# Fitting a nanobody to a RelE family toxin

The surface covered by this nanobody spanned helices and neighbouring strands, with nonpolar side chains lying among acidic and basic ones. It belonged to a RelE family toxin from a type II toxin-antitoxin system in Burkholderiales.

Target sequence: MELQFDITRRFEKDMDRLSKDDQRRIAVSIDKYAAGFDVDRGDSTHHIYQPHMPPLPEGFDSSLYVLRATQQIRVILTIENDPLFDRKLVTLIRVVKHDLLDRAFNSIVESLYQQLRSGGQGNG

Starting nanobody: EVQLQASGGGLVQAGGSLRLSCAASGRLTRNSATAWFRQAPGKEREFVTAITYNGSRTSYTDSVKGRFTISRDNAKNTVYLEMNSLKPEDTAVYYCATILYSGTSIRYKPSDYDYWGQGTQVTVSS

Predicted starting complex, target first:
């Protein structure tokens, strides 16, 4: 299975505010742990886990995860299998300090719910 | 830890060609990039070209566009620099360097790069 990474503009801005040493540590952590993560098993590991979130409005499954990149740094990312191309897709969304994780994660979840509600009502 | 070995330099007549190699030991990240820099006597180290790990983005300094080609072979963990139509002003020590997080754009400053190989001398005689 091929591994593919996408980097969001917000993730890039988050990274630019960090030291070069932290950037290196985060890059290594992402490469080391995202490549081996088994999305189909769904179990949290010490390094990658899914925080609790409310059920999605239309029964959509969340592909949103958190990586413990360092003791103080968390990465919010999506990890999806793309069986059509035999690929694992990793999208890098945010890098935050651990004490800001809940706020950042909940903001992303709220935006996702708003997009799903808007798309559903567009059929209206 | 990444260690880089640059090789392939030598003496060549103007108009000639050389192929440089930058072999990496250790693991590069998929968000990394590898660049060639060069330094002529009495001058600062300058950017020549770079390529991202997946090959999706390359960049060249203006003075080498159309003459130099960067490529990579990830099975061999090696980056190549094909240098054609060489000129005396290309004479320099060529260094390869790697940054473990390049982001979405190529980095041009030597201070941006994390690991450096020892240089390989390229000398172009008239």
């Amino acid at each position: 299975m091929e591994l593919q990474f996408d980097i969001t503009r917000r993730f890039e801005k988050d990274m630019d505010r960090l030291s070069k040493d932290d950037q290196r540590r985060i890059a290594v952590s992402i490469d080391k742990y995202a490549a081996g993560f088994d999305v189909d098993r769904g179990d949290s590991t010490h390094h990658i886990y899914q925080p609790h979130m409310p059920p999605l409005p239309e029964g959509f499954d969340s592909s949103l995860y958190v990586l413990r990149a360092t003791q103080q740094i968390r990465v919010i990312l999506t990890i999806e299998n793309d069986p059509l191309f035999d690929r694992k897709l990793v999208t890098l969304i945010r890098v935050v300090k651990h004490d800001l994780l809940d706020r950042a994660f909940n903001s992303i979840v709220e935006s996702l719910y708003q997009q799903l509600r808007s798309g559903g009502q567009g059929n209206g | 830890e990444v260690q880089l070995q640059a090789s392939g330099g030598g003496l060549v007549q103007a108009g000639g060609s050389l192929r440089l190699s930058c072999a990496a030991s250790g693991r590069l990240t998929r968000n990394s990039a590898t660049a060639w820099f060069r330094q002529a006597p009495g001058k600062e180290r300058e950017f020549v070209t770079a390529i991202t790990y997946n090959g999706s983005r390359t960049s060249y300094t203006d003075s080498v566009k159309g003459r130099f080609t960067i490529s990579r072979d990830n099975a061999k963990n090696t980056v190549y620099l094909e240098m054609n139509s060489l000129k005396p002003e290309d004479t320099a020590v060529y260094y390869c360097a790697t940054i473990l997080y390049s982001g979405t754009s190529i980095r041009y400053k030597p201070s941006d790069y994390d690991y450096w190989g020892q240089g390989t001398q390229v000398t172009v005689s008239s």

Every structure and every shift in binding described here came from computation, and none was checked by experiment. Numbering runs sequentially along each chain, without an antibody scheme.

At the start, the nanobody touched the toxin through two of its binding loops, CDR1 and CDR3. Each design was made from, and compared with, the best one so far, called the reference.

## CDR3 and the charged helical surface

Asp112→Val + Asp114→Ser gave a far poorer predicted binder. Binder Asp114 had formed salt bridges with target Lys20 and Arg24, while Asp112 had a backbone hydrogen bond to that lysine. The variant could not be placed reliably on the toxin. Removing acids beside a basic patch was a plausible cause, though neither substitution was tested alone.

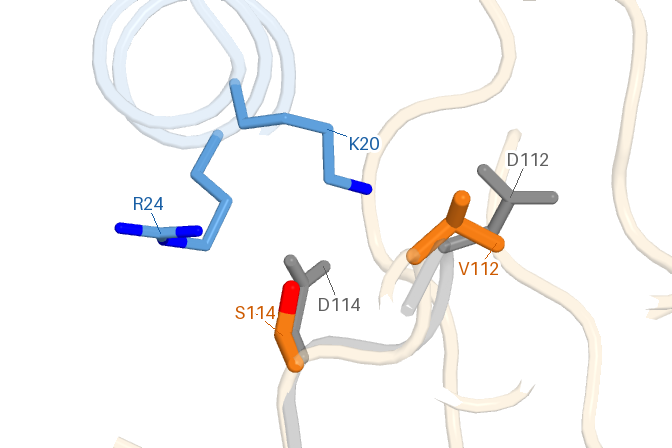
Asp112→Val + Asp114→Ser laid onto the earlier pose, with old side chains in gray, new ones in orange, and target Lys20 and Arg24 in blue. The close-ups each come from a single predicted structure, whose polar contacts are dashed; the discussion ignores those that don't recur across predictions.

Ser105→Arg was expected to help, and this design became the reference. The serine had made no consistent contact, whereas the longer, positively charged arginine formed a salt bridge with target Glu12. That pairing probably explained the gain, and binder Tyr101 also picked up contact with target Ala27.

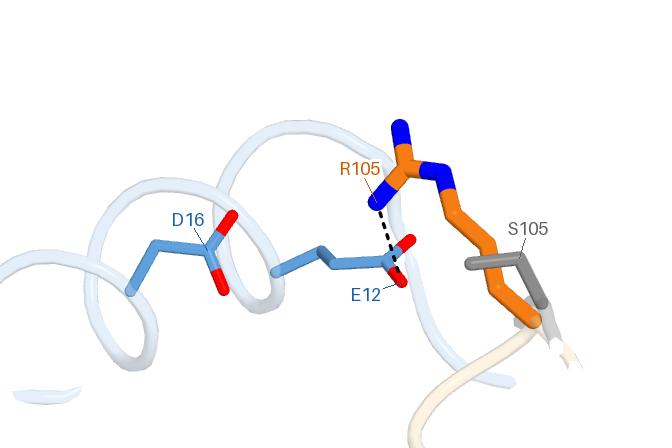
Ser105→Arg with target Glu12 and Asp16.

## CDR3 and the nonpolar helical surface

With Tyr101→Met + Tyr115→Ser, the nanobody was expected to be a much weaker binder. Its Tyr101 had rested against target Phe11, Met15, Gln23 and Ala27, while its Tyr115 had no lasting contact with the toxin. No dependable model of the new complex emerged.

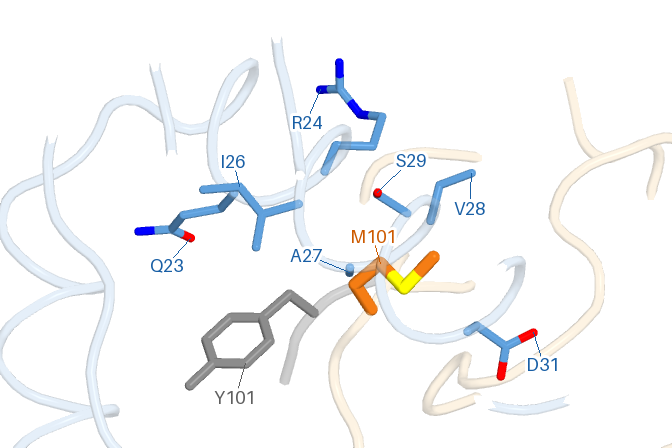
Tyr101→Met laid onto the earlier pose, with target residues including Gln23, Arg24 and Ala27.

Tyr101→Met alone produced a poorer predicted binder. Methionine touched target Met15, Ala27 and Leu92 but gave up Phe11 and Gln23, and binder Arg107 replaced Arg105 as the partner of target Glu12. A flexible chain apparently filled this site less well than the tyrosine ring. The milder loss also suggested that Tyr115→Ser had added to the previous damage.

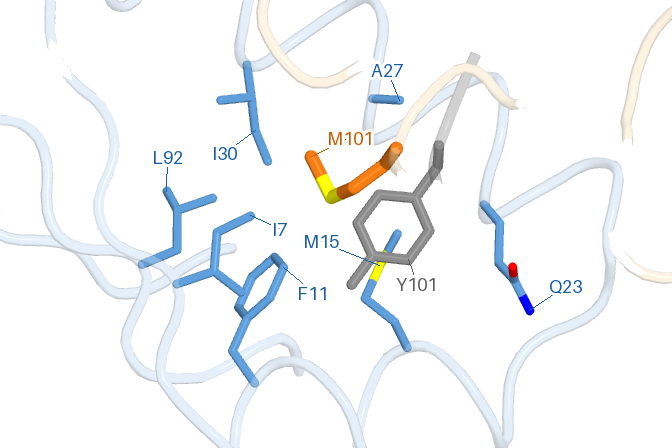
Tyr101→Met with target residues including Phe11, Met15, Ala27 and Leu92.

Tyr101→Pro was expected to hurt greatly, and it left no credible binding arrangement. Proline is compact and restricts the backbone, so it may have both emptied the space beside target Phe11 and Met15 and distorted the loop.

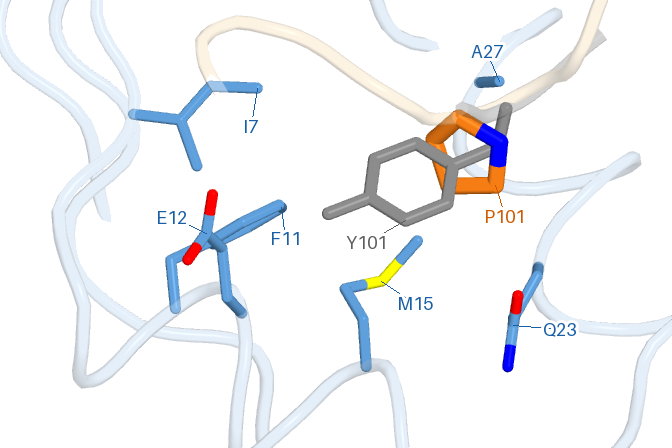
Tyr101→Pro with target residues including Phe11, Met15 and Gln23.

Leu100→Phe + Arg107→Asn made a much poorer predicted binder. Binder Leu100 had lain against target Arg24, and binder Arg107 had only grazed target Asp16. Without a trustworthy model of the variant, the effect of the bulkier ring could not be separated from that of the lost charge.

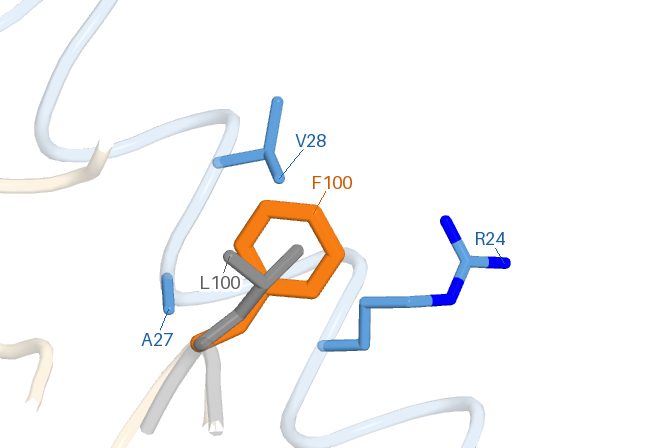
Leu100→Phe with target Arg24, Ala27 and Val28.

## CDR1, where strands meet helix

Asn31→Leu yielded a better predicted binder and was carried forward alongside Arg105. The asparagine had merely brushed target Phe5, Ile7 and Leu92. Leucine settled against these and also reached target Ala27 and Ile30. The two side chains are similar in size, so the likely benefit was chemical: a hydrocarbon replaced a polar amide among nonpolar neighbours.

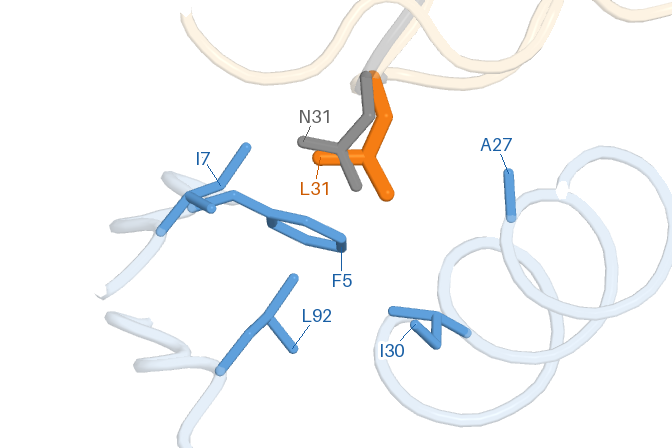
Asn31→Leu with target Phe5, Ile7, Ala27, Ile30 and Leu92.

## CDR2 and the rim of the interface

Arg57→Ser + Ile99→Met left predicted binding essentially unchanged, and the pair was not kept. Binder position 57 made no steady contact with either side chain, and Met99 only skimmed target Lys20. A salt bridge appeared between binder Arg107 and target Asp16, a reminder that an added contact need not improve a design.

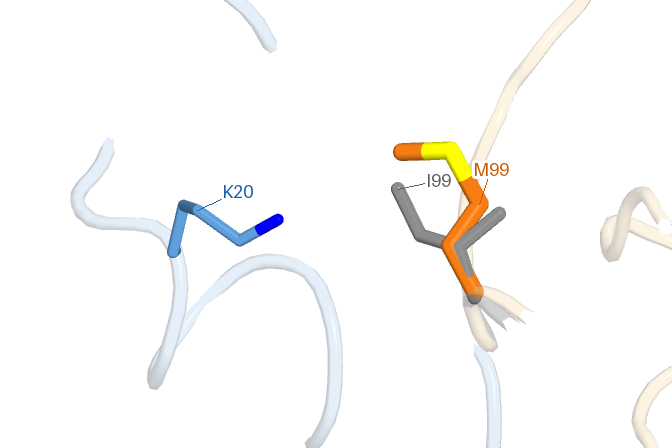
Ile99→Met with target Lys20.

The design carrying Thr34→Asn + Asn54→Asp was expected to be a stronger binder and became the reference. Neither position held a contact with the toxin before or after. However, binder Tyr53 now lay against target Phe5 and Ile7 and hydrogen-bonded to the Ile7 backbone, while binder Thr29 and Arg30 lost some packing. The benefit may have been indirect, through loop positioning, and could not be assigned to either substitution.

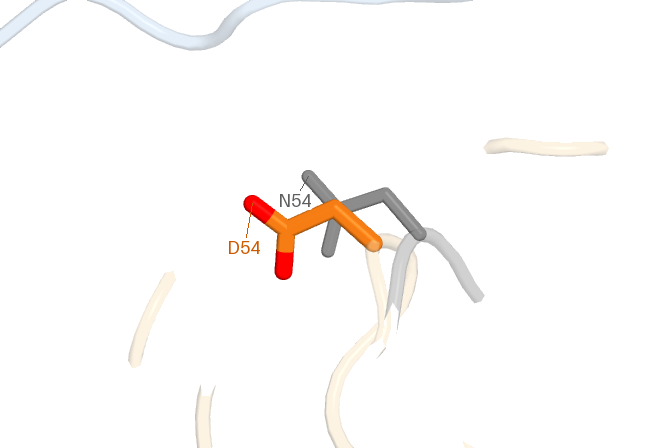
Asn54→Asp with the old binder laid onto the new pose and no target residue near enough to draw.

## The loops across the helices and strands

Leu100→Asp + Tyr101→Asn was expected to hurt severely. In the reference, binder Leu100 leaned on target Arg24 and Val28, and binder Tyr101 covered the patch around target Phe11 and Met15. The variant had no convincing placement. Short polar side chains probably could not replace that packing, even with a target arginine available to pair with the aspartate.

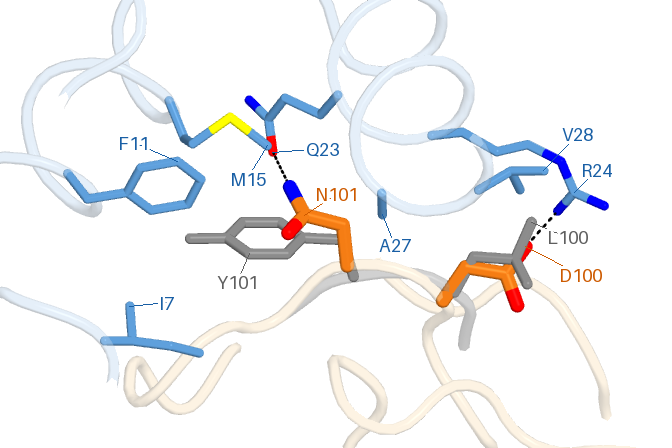
Leu100→Asp + Tyr101→Asn with target residues including Phe11, Met15, Arg24 and Val28.

Tyr101→Leu + Gly103→Ile resulted in a far poorer predicted binder. Leucine kept target Phe11 and Ala27 and added Leu92, but lost Met15 and Gln23. Where glycine had hardly touched the toxin, isoleucine met target Ile7 and Arg9 and made a backbone hydrogen bond to Glu12. The nanobody shifted and its CDR1 contacts were rearranged, suggesting that the new packing came at a cost to the overall fit.

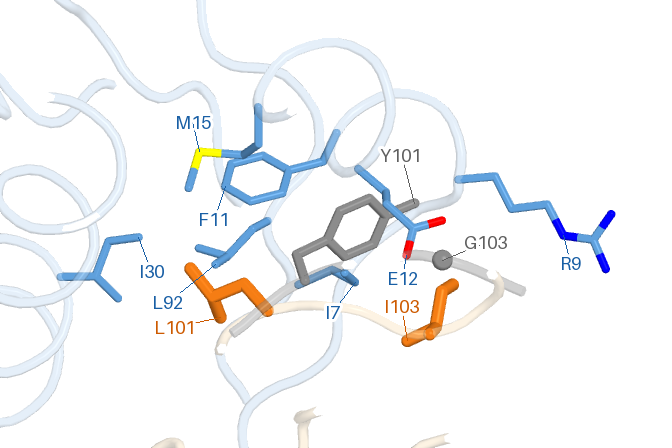
Tyr101→Leu + Gly103→Ile, the old binder laid onto the new pose, with target residues including Ile7, Arg9, Phe11 and Glu12.

After Tyr101→Phe, the nanobody was expected to be a weaker binder. The ring still met target Phe11 and Met15 and gained Ile7, but no longer touched Gln23 or Ala27. Phenylalanine lacks only the hydroxyl of tyrosine, so that group may have helped seat the ring, although no hydrogen bond from it to the target was seen.

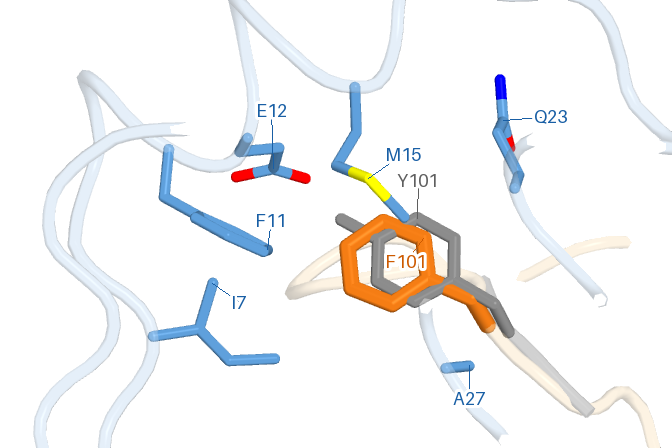
Tyr101→Phe with target residues including Ile7, Phe11, Met15 and Gln23.

Leu31→Tyr + Tyr53→His was expected to hurt substantially. Binder Tyr31 touched the same target residues as the leucine had, but His53 lost both the packing against target Phe5 and Ile7 and the hydrogen bond to the Ile7 backbone. That lost hold on the strand offered one explanation, though crowding by the larger residue at binder position 31 could not be excluded.

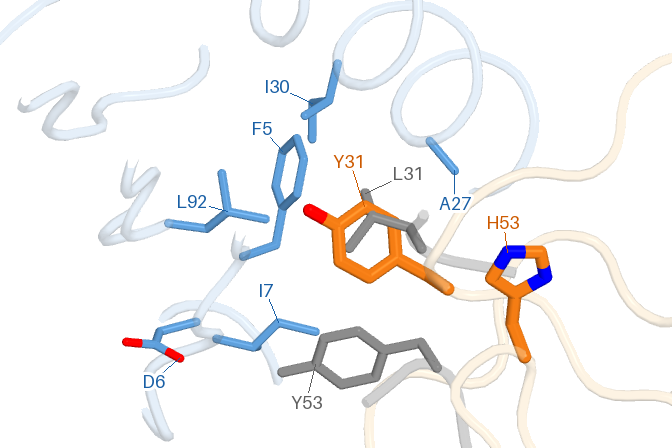
Leu31→Tyr + Tyr53→His with target residues including Phe5, Ile7, Ile30 and Leu92.

Tyr101→Glu gave a much poorer predicted binder, with no reliable bound structure. Placing a carboxylate against target Phe11 and Met15 would strip it of water while sacrificing the ring's packing, a likely reason for the loss.

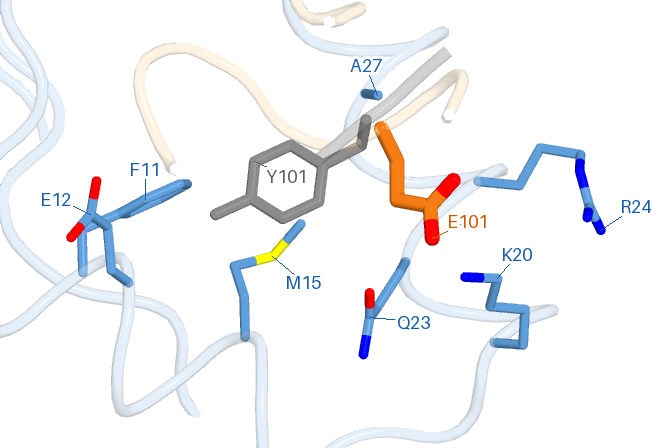
Tyr101→Glu with target residues including Phe11, Glu12, Met15 and Gln23.

The Tyr53→Leu + Tyr101→Asn design was expected to be a far weaker binder. It removed one ring from the target strand at Phe5 and Ile7 and another from the helical patch, and its position on the toxin became uncertain. Either loss could have contributed.

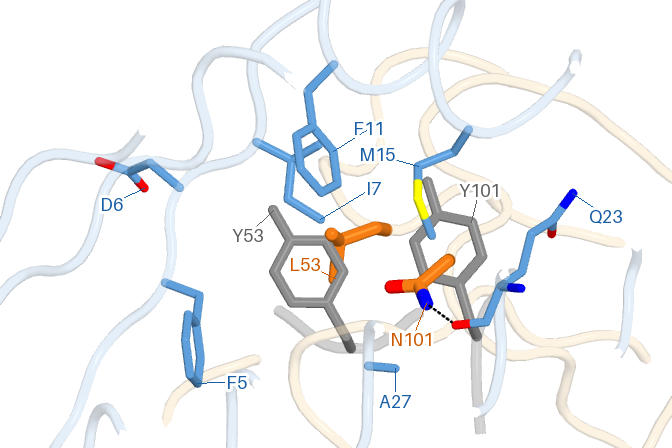
Tyr53→Leu + Tyr101→Asn with target residues including Phe5, Ile7, Phe11 and Met15.

Combining Leu100→Lys + Tyr101→Phe made a far poorer predicted binder. Lysine still lay against target Arg24 and Val28, while phenylalanine retained only Phe11 and Met15. The nanobody moved, and its Tyr53 came away from the strand. Since Tyr101→Phe alone had cost less, the lysine seemed to add harm, perhaps through repulsion from target Arg24.

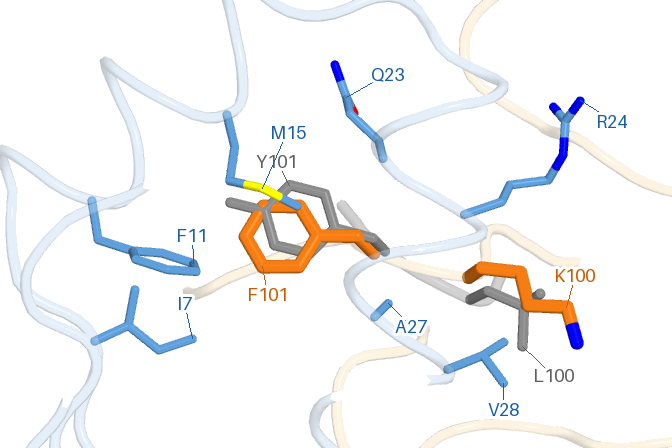
Leu100→Lys + Tyr101→Phe with target residues including Phe11, Met15, Arg24 and Val28.

Arg27→Trp + Tyr101→Leu was expected to hurt badly. Tryptophan exchanged a salt bridge with target Asp31 for packing against target Ala27, Val28 and Asp31. Leucine lost target Gln23 but added Ile26 and Ile30. Elsewhere, binder Arg30 lost its backbone hydrogen bond to target Asp31, and binder Leu31 parted from target Ile7. The new nonpolar contacts apparently did not make up for those surrendered.

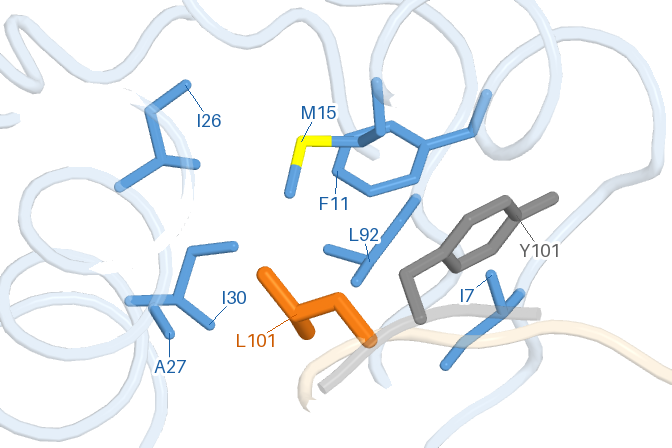
Tyr101→Leu, the old binder laid onto the new pose, with target residues including Phe11, Met15, Ile26 and Ile30.

## The interface as a whole

The best design carried Asn31→Leu + Thr34→Asn + Asn54→Asp + Ser105→Arg. It was a far better predicted binder than the starting nanobody, and its interface was modelled with confidence.

Final nanobody: EVQLQASGGGLVQAGGSLRLSCAASGRLTRLSANAWFRQAPGKEREFVTAITYDGSRTSYTDSVKGRFTISRDNAKNTVYLEMNSLKPEDTAVYYCATILYSGTRIRYKPSDYDYWGQGTQVTVSS

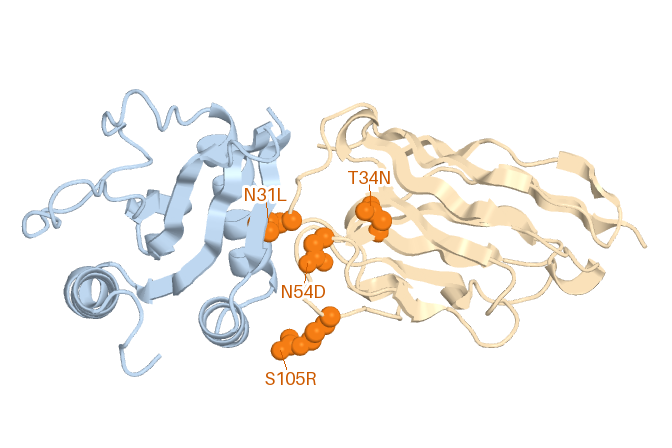
The final complex, with the target in pale blue, the binder in pale orange, and side chains that differ from the start as orange spheres.

The predictions favored a nonpolar centre built from particular shapes. Leucine at binder position 31 suited the target patch around Phe5, Ile7 and Leu92, and tyrosine at binder position 101 outperformed every replacement tried beside target Phe11 and Met15. Binder Tyr53 on the strand and Leu100 beside target Arg24 and Val28 also looked worth keeping, though they were only changed in paired substitutions. Binder Asn34 and Asp54 were favored together, without direct contact.

Around that centre, the predictions favored complementary charges: binder Arg105 facing target Glu12 and Asp16 and, on less direct evidence, binder Asp114 facing target Arg24 and binder Arg27 facing target Asp31. They argued against proline, acidic or small polar residues at position 101, and against designs that put a charge at position 100, removed both aspartates at 112 and 114, or traded established contacts for extra bulk.